# A nanobody against a bacterial archease: recognizing a strand and a helix

The starting design is a nanobody that sits across a strand and a helix of its target, a bacterial archease domain-containing protein. All structures and binding outcomes here are computed, and none comes from an experiment.

Target sequence: MGFKDPDFSYIDHTADLGIVVRGGSLKELFEAAAGALTRLMIHGAPPGQERRSHLTLHGDDPADLMVRFLGEILYLFEGEHRILKGVSVDSVSSSNLSATLETVPFDEGRIEIVNEIKAVTYHGSEVAEKQGHWEARIIFDL

Starting nanobody: QVQLVESGGGLVQAGGSLRLSCAASGSISGIEAMGWYRQAPGKQRELVAAITSSGALIYADSVKGRFTLSRDNAKNTVYLQMNSLKPEDTAVYYCNVKKRNDYWGQGTQVTVSS

In silico complex, binder last:
Amino acid sequence: MGFKDPDFSYIDHTADLGIVVRGGSLKELFEAAAGALTRLMIHGAPPGQERRSHLTLHGDDPADLMVRFLGEILYLFEGEHRILKGVSVDSVSSSNLSATLETVPFDEGRIEIVNEIKAVTYHGSEVAEKQGHWEARIIFDL
Amino acid sequence: QVQLVESGGGLVQAGGSLRLSCAASGSISGIEAMGWYRQAPGKQRELVAAITSSGALIYADSVKGRFTLSRDNAKNTVYLQMNSLKPEDTAVYYCNVKKRNDYWGQGTQVTVSS
Repeated sequence: MGFKDPDFSYIDHTADLGIVVRGGSLKELFEAAAGALTRLMIHGAPPGQERRSHLTLHGDDPADLMVRFLGEILYLFEGEHRILKGVSVDSVSSSNLSATLETVPFDEGRIEIVNEIKAVTYHGSEVAEKQGHWEARIIFDL
Repeated sequence: QVQLVESGGGLVQAGGSLRLSCAASGSISGIEAMGWYRQAPGKQRELVAAITSSGALIYADSVKGRFTLSRDNAKNTVYLQMNSLKPEDTAVYYCNVKKRNDYWGQGTQVTVSS
């Protein structure tokens, strides 16, 4: 279990960190966003005992849902000291998400941090269906 | 500090139910998550269920569908309804509150007999 290669690119200019993520469905978009965030936080994943957990959450619209979803992944990293190794979105709508998460533990001194991301912001965040695919614009505070 | 008051553990037959509660008091602004962990003899402490400040619910795979976590925001209390209990659920259950630091209850024993 792991991530497929997430389809994302950097936003051209900002004092913060921004990306655009793409997916063929809303499920794939959220899965790609989780993978992109993980790559922005660390290089690779340490070996360790995988743990499966289940997440449910509610948001007001798809952009709010995305910000909250990515916020939970940051919580696992900061609060539980676990790195997301894989994700499967079990269901997603405009306002609700459930997902199965696979995580591994880490020691902070033994991982390579790429960015120290403090938060996922609502500023400039957007989730939109385009012809044939979905896109998300996401801004992170460093 | 945060003070945690736990209750609800005990001995129950397999298939039975228990409800744990944990009330937080003291410096409770800025709580990021509340929930329950458990530790069986010889094993590492593991997450059972947590509710975050945004209302997201996280469950361990082993308890999904059997345990339900809920929160009374007015009382800063979380409840863990444990149904369809199995002998492998036997453990000390710890309430946890996360802010900048982790705060832990003293633990309550849950024993499920076959």

Numbering runs sequentially along each chain rather than following an antibody scheme. The binder's L57, Y59 and D61, in and just after CDR2, form backbone hydrogen bonds with target strand residues T56, H54 and R52, respectively. Binder D61 and K64 also hydrogen-bond to target H54.

Along the helix, binder T52 and S54 hydrogen-bond to target E72, and the S54 backbone to target R68. Binder A33, T52, I58 and K98 surround target Y75, while framework Y37 hydrogen-bonds to target E80.

Each design below swaps binder residues in the reference, meaning the best design so far, and is compared with it. The starting nanobody is the first reference.

## 1. A56I

A56I is predicted to weaken binding greatly. In the reference, this CDR2 alanine rests against target E72, near where strand and helix adjoin. With isoleucine, the nanobody cannot be placed reliably, which suggests too little room for a branched side chain.

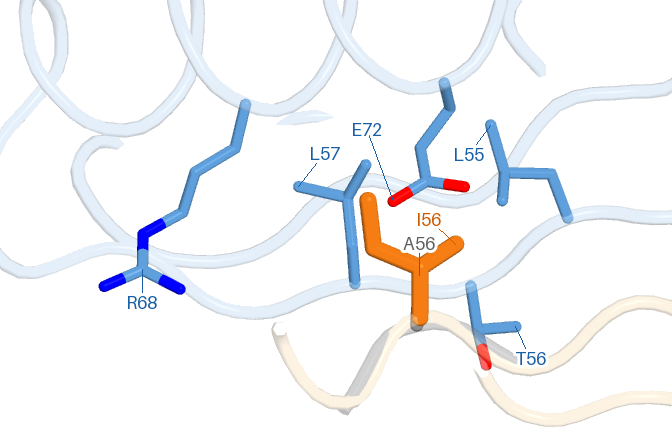
A56I laid onto the reference pose near target L55, T56, L57, R68 and E72, with the old side chain gray, the new one orange and target residues blue. Here and below, any dashes link polar atoms that lie close in one sampled model; a bond that most other predictions lack is treated as absent in the text.

## 2. K98S

K98S scores far below the reference. The CDR3 lysine lies against target Y75 and G79, whereas the serine design has no dependable binding position. Serine is probably too short to cover the same surface, and it lacks lysine's charge.

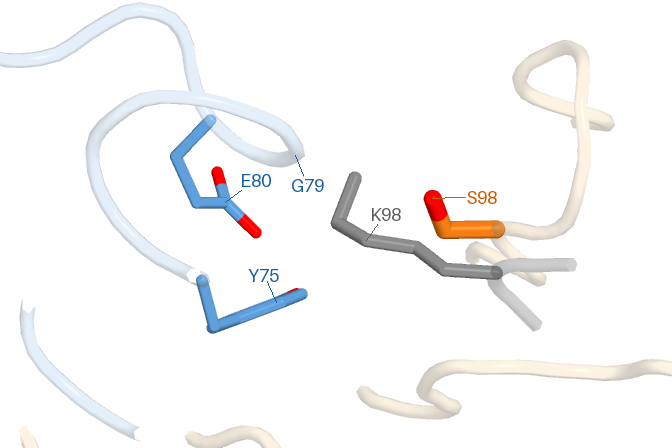
K98S beside target Y75, G79 and E80.

## 3. L57Y/I58K

The CDR2 pair L57Y/I58K is expected to hurt. Binder L57 pairs its backbone with target T56, and I58 touches target Y75; after the swaps, the placement is uncertain. Lysine may suit that aromatic ring less well than isoleucine does, but either swap could be responsible.

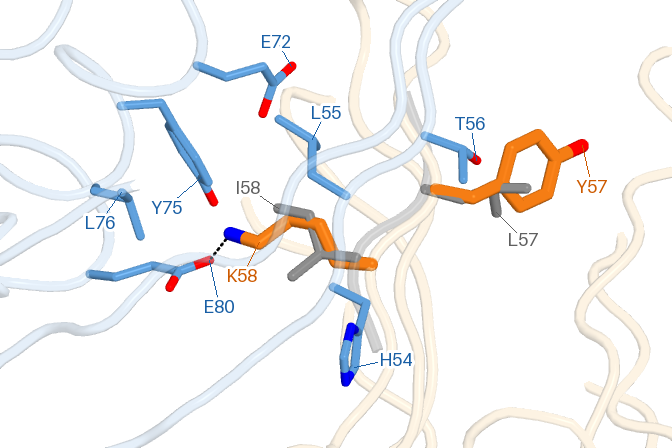
L57Y/I58K with target H54, L55, T56, E72, Y75, L76 and E80.

## 4. A56F/L57P

A large loss of binding is predicted for A56F/L57P, which yields no trustworthy arrangement. Phenylalanine adds bulk where alanine meets target E72. Proline has no backbone NH, so it is a poor partner for strand pairing with target T56. Both are plausible causes, and this design cannot separate them.

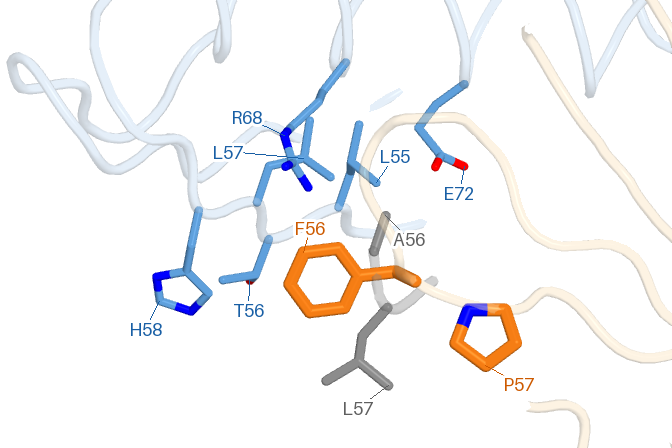
A56F/L57P among target L55, T56, L57, H58, R68 and E72.

## 5. T52I

T52I is expected to hurt badly. This CDR2 threonine hydrogen-bonds to target E72 while nestling against both E72 and Y75. Isoleucine keeps the branching but puts a larger, nonpolar group in place of the hydroxyl. That mismatch with a carboxylate may explain why the complex is no longer well defined.

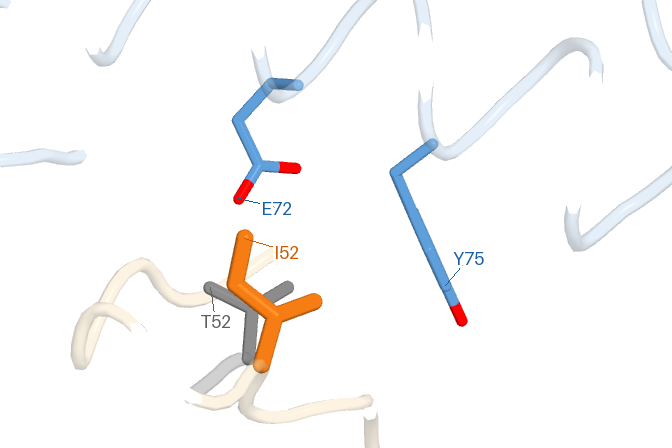
T52I next to target E72 and Y75.

## 6. L57W

With L57W, predicted binding weakens sharply and the nanobody's position becomes doubtful. Binder L57 engages target T56 through backbone atoms that tryptophan also has, so the contacts do not explain the result. The large ring might disturb the shape of CDR2.

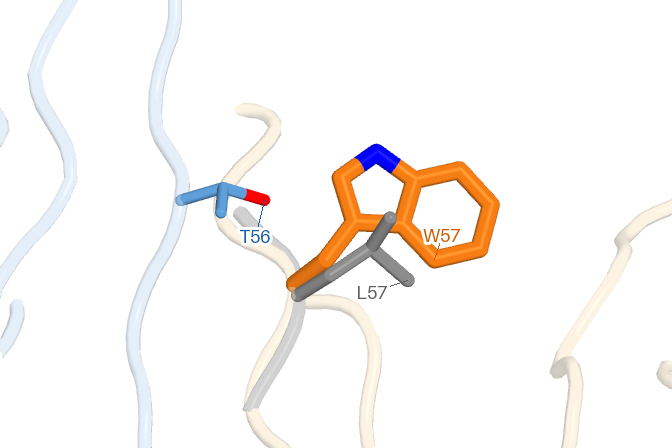
L57W opposite target T56.

## 7. A56Y

A56Y scores far below the reference and gives no convincing complex. Tyrosine could in principle donate a hydrogen bond to target E72, which the alanine only touches. As with isoleucine, however, crowding seems the likeliest problem.

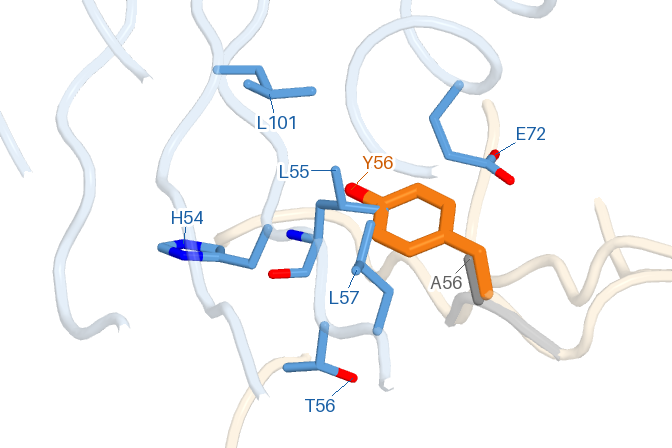
A56Y laid onto the reference pose near target H54, L55, T56, L57 and E72.

## 8. E32K

E32K is predicted to strengthen binding, and this design becomes the reference. Neither residue at this CDR1 position makes a persistent contact with the target. The charge reversal might suit the acidic helix, which carries target E72 and E80, but no direct interaction accounts for the gain.

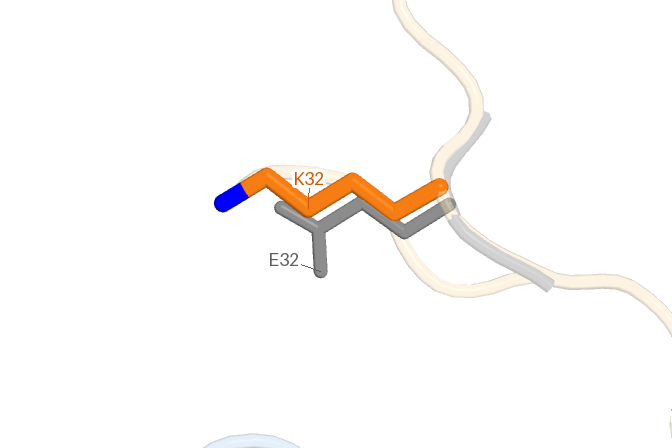
E32K, with no target residue close enough to be drawn.

## 9. S54G

S54G is predicted to weaken binding substantially. Glycine preserves the CDR2 backbone hydrogen bond to target R68 but loses serine's bond to E72, while binder A56 gains a contact with target L57. Removing the side chain may leave the loop more flexible and less well supported against the helix.

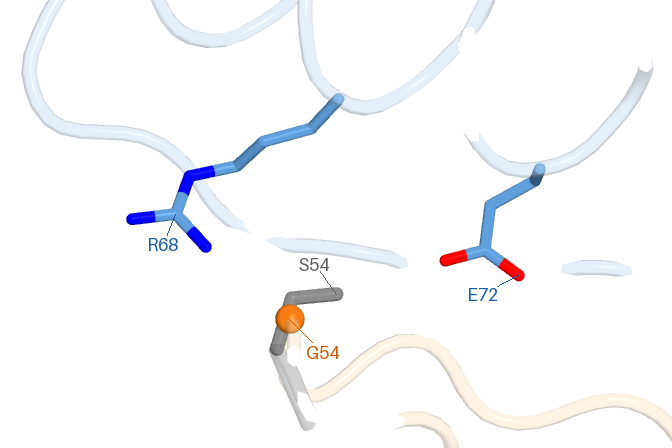
S54G beside target R68 and E72.

## 10. L57G/K98Q

L57G/K98Q scores far below the reference, with no reliable placement. In the current reference, binder K98 lies against target Y75 and G79 and also hydrogen-bonds to the G79 backbone. Glutamine is shorter and uncharged, and glycine could loosen the segment paired with target T56. Their separate effects are unknown.

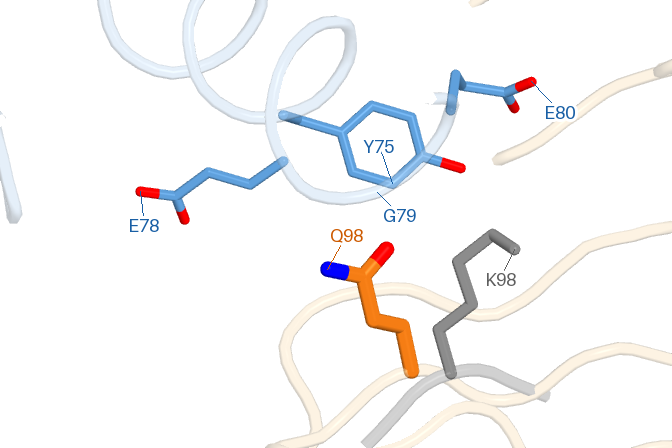
The K98Q swap near target Y75, E78, G79 and E80.

## 11. I28T/R100E

Together, I28T/R100E are expected to help, and both join E32K in the new reference. The first makes CDR1 more polar, and the second reverses a charge in CDR3. Neither position touches the target consistently before or after, so the gain is unexplained and cannot be assigned to one swap. It also cautions against assuming that more positive charge is always favored.

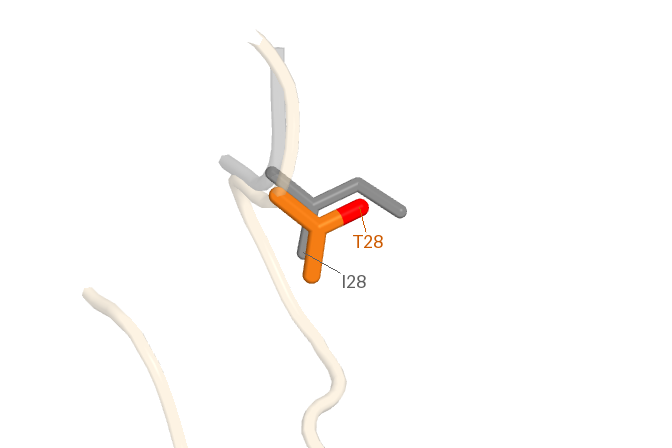
The I28T swap, with no target residue near enough to be drawn.

## 12. S54G

On the updated reference, S54G is expected to hurt. Serine's hydrogen bonds to target R68 and E72 give way to a glancing contact with R68. The decline is milder than in design 9, but again suggests that a side chain helps seat this part of the loop.

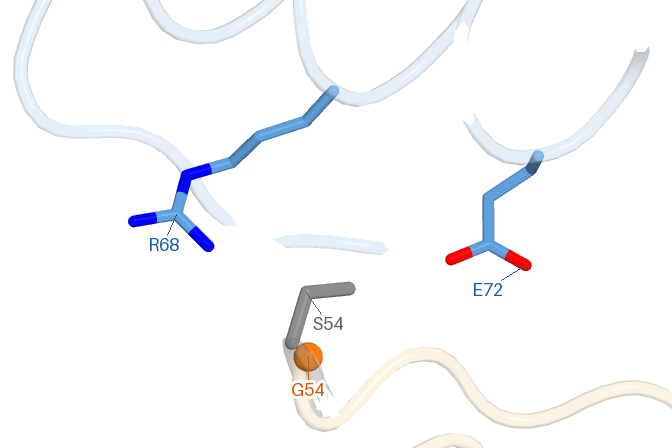
S54G in the updated reference, with target R68 and E72.

## 13. S54Y/Y59F

S54Y/Y59F scores below the reference. Binder Y54 keeps the backbone bond to target R68 and leans against R68 and G71, but loses the bond to E72. Binder F59 still pairs with target H54, and binder Y37 gains close contact with target E80. The added contacts bring no net benefit, though the decline cannot be traced to either swap alone.

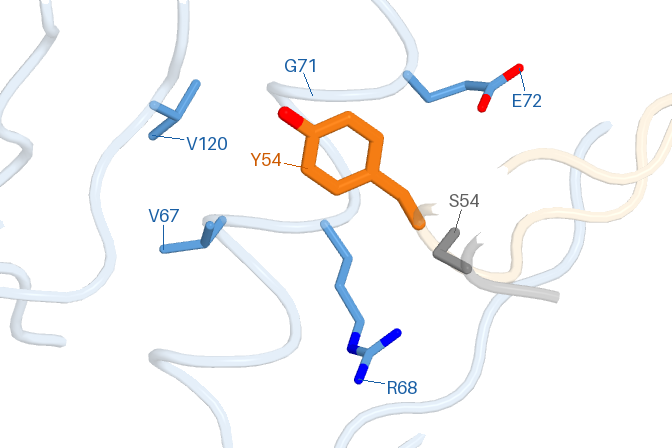
The S54Y swap among target V67, R68, G71, E72 and V120.

## 14. A33D/L57T

A33D/L57T is predicted to weaken binding severely, and the interface cannot be modelled with assurance. Aspartate brings a negative charge to the CDR1 position where alanine touches target Y75, a potentially costly place to bury it. Threonine should still permit backbone pairing with target T56, but its own effect is not isolated.

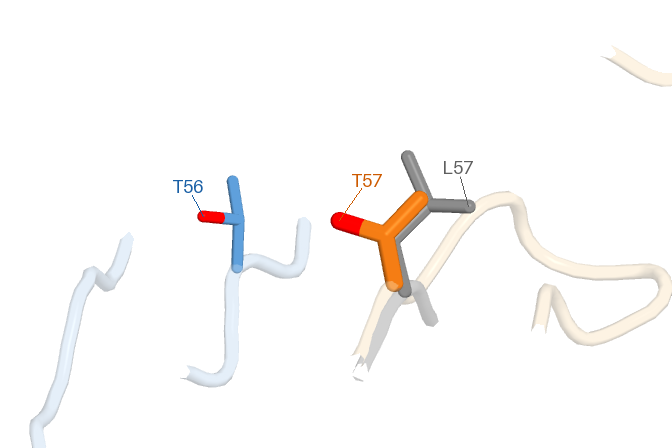
The L57T swap opposite target T56.

## 15. Y59G

Y59G is expected to hurt, although its backbone still pairs with target H54. The contacts change elsewhere: binder I58 leaves target Y75 for S53 and L76, binder T52 no longer presses against target E72, and binder S54 loses its hydrogen bond to E72. The tyrosine may therefore help hold CDR2 in position against the helix.

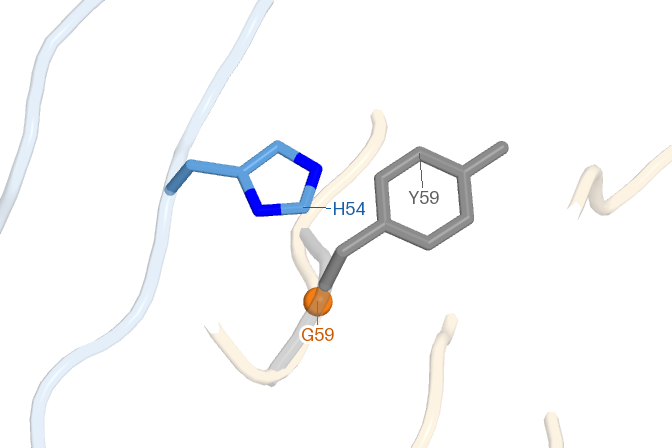
Y59G beside target H54.

## 16. A56G

A56G scores far above the reference and is carried forward. Where alanine merely touches target E72, glycine forms a backbone hydrogen bond to it. Losing the methyl group probably lets the backbone approach more closely or turn more favorably, consistent with the poor results for bulky residues here. Binder S54 gives up its own bond to E72, so that bond is dispensable in this setting.

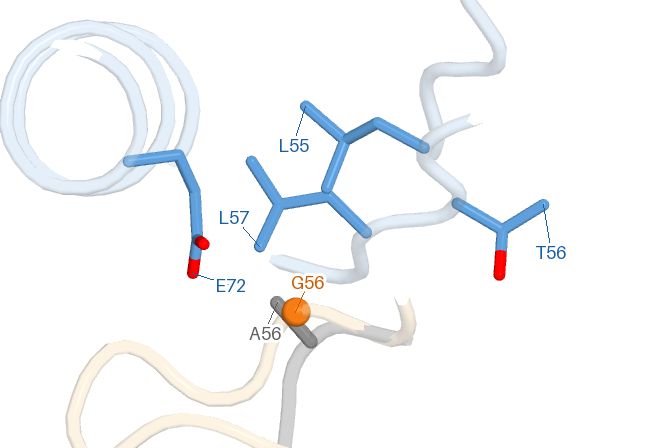
A56G near target L55, T56, L57 and E72.

## 17. S54Y

S54Y leaves predicted binding about the same, and the reference stands. Like serine, tyrosine bonds to target R68 through its backbone and touches E72. It also reaches target G71, while binder K98 loses its hydrogen bond to the target G79 backbone. With G56 now bonding to E72, serine's hydroxyl may simply matter little.

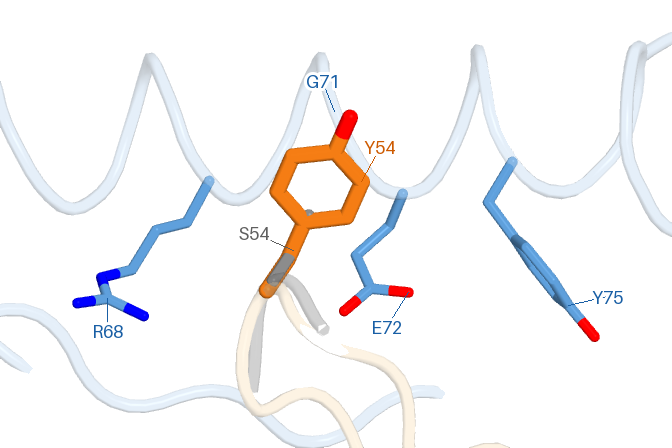
S54Y with target R68, G71, E72 and Y75.

## The resulting nanobody

The best design overall is design 16, which carries I28T/E32K/A56G/R100E. It scores far above the starting nanobody, and its interface is predicted with confidence.

Final sequence: QVQLVESGGGLVQAGGSLRLSCAASGSTSGIKAMGWYRQAPGKQRELVAAITSSGGLIYADSVKGRFTLSRDNAKNTVYLQMNSLKPEDTAVYYCNVKKENDYWGQGTQVTVSS

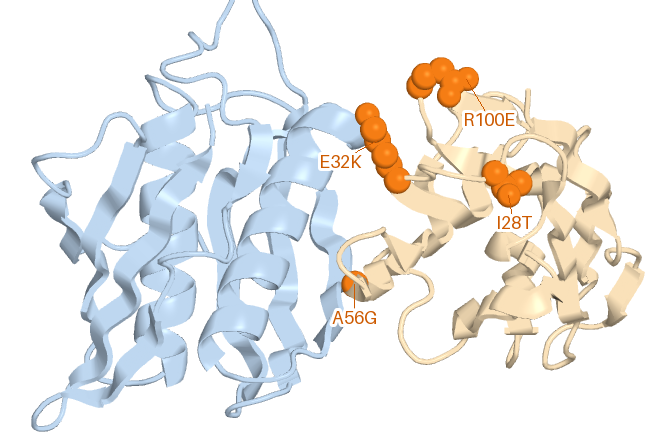
The whole final complex, with the target pale blue, the binder pale orange and side chains that differ from the start as orange spheres.

## What this target wants from a binder

The predictions favor a binder that pairs with the target's R52–T56 strand while fitting closely against the helix around E72 and Y75. Binder L57, Y59 and D61 supply the pairing, and side chains seem to matter even there. Every design that replaces binder L57 scores lower, although only tryptophan is tested alone, and tyrosine is preferred to glycine at 59.

At target E72, the favored arrangement is a hydroxyl from binder T52 and a backbone hydrogen bond from binder G56. Binder position 54 holds target R68 through its backbone and, alongside G56, accepts serine or tyrosine. Target Y75 is best served, among these designs, by the binder's small A33, hydrophobic I58 and long, positively charged K98, with binder Y37 bonding to nearby target E80. The evidence for A33 and I58 comes only from paired swaps.

Binder K32 and the T28/E100 pair are favored without steady target contacts. The predictions argue against bulk at binder position 56, isoleucine at 52, glycine at 54 or 59, and a short, neutral side chain at 98.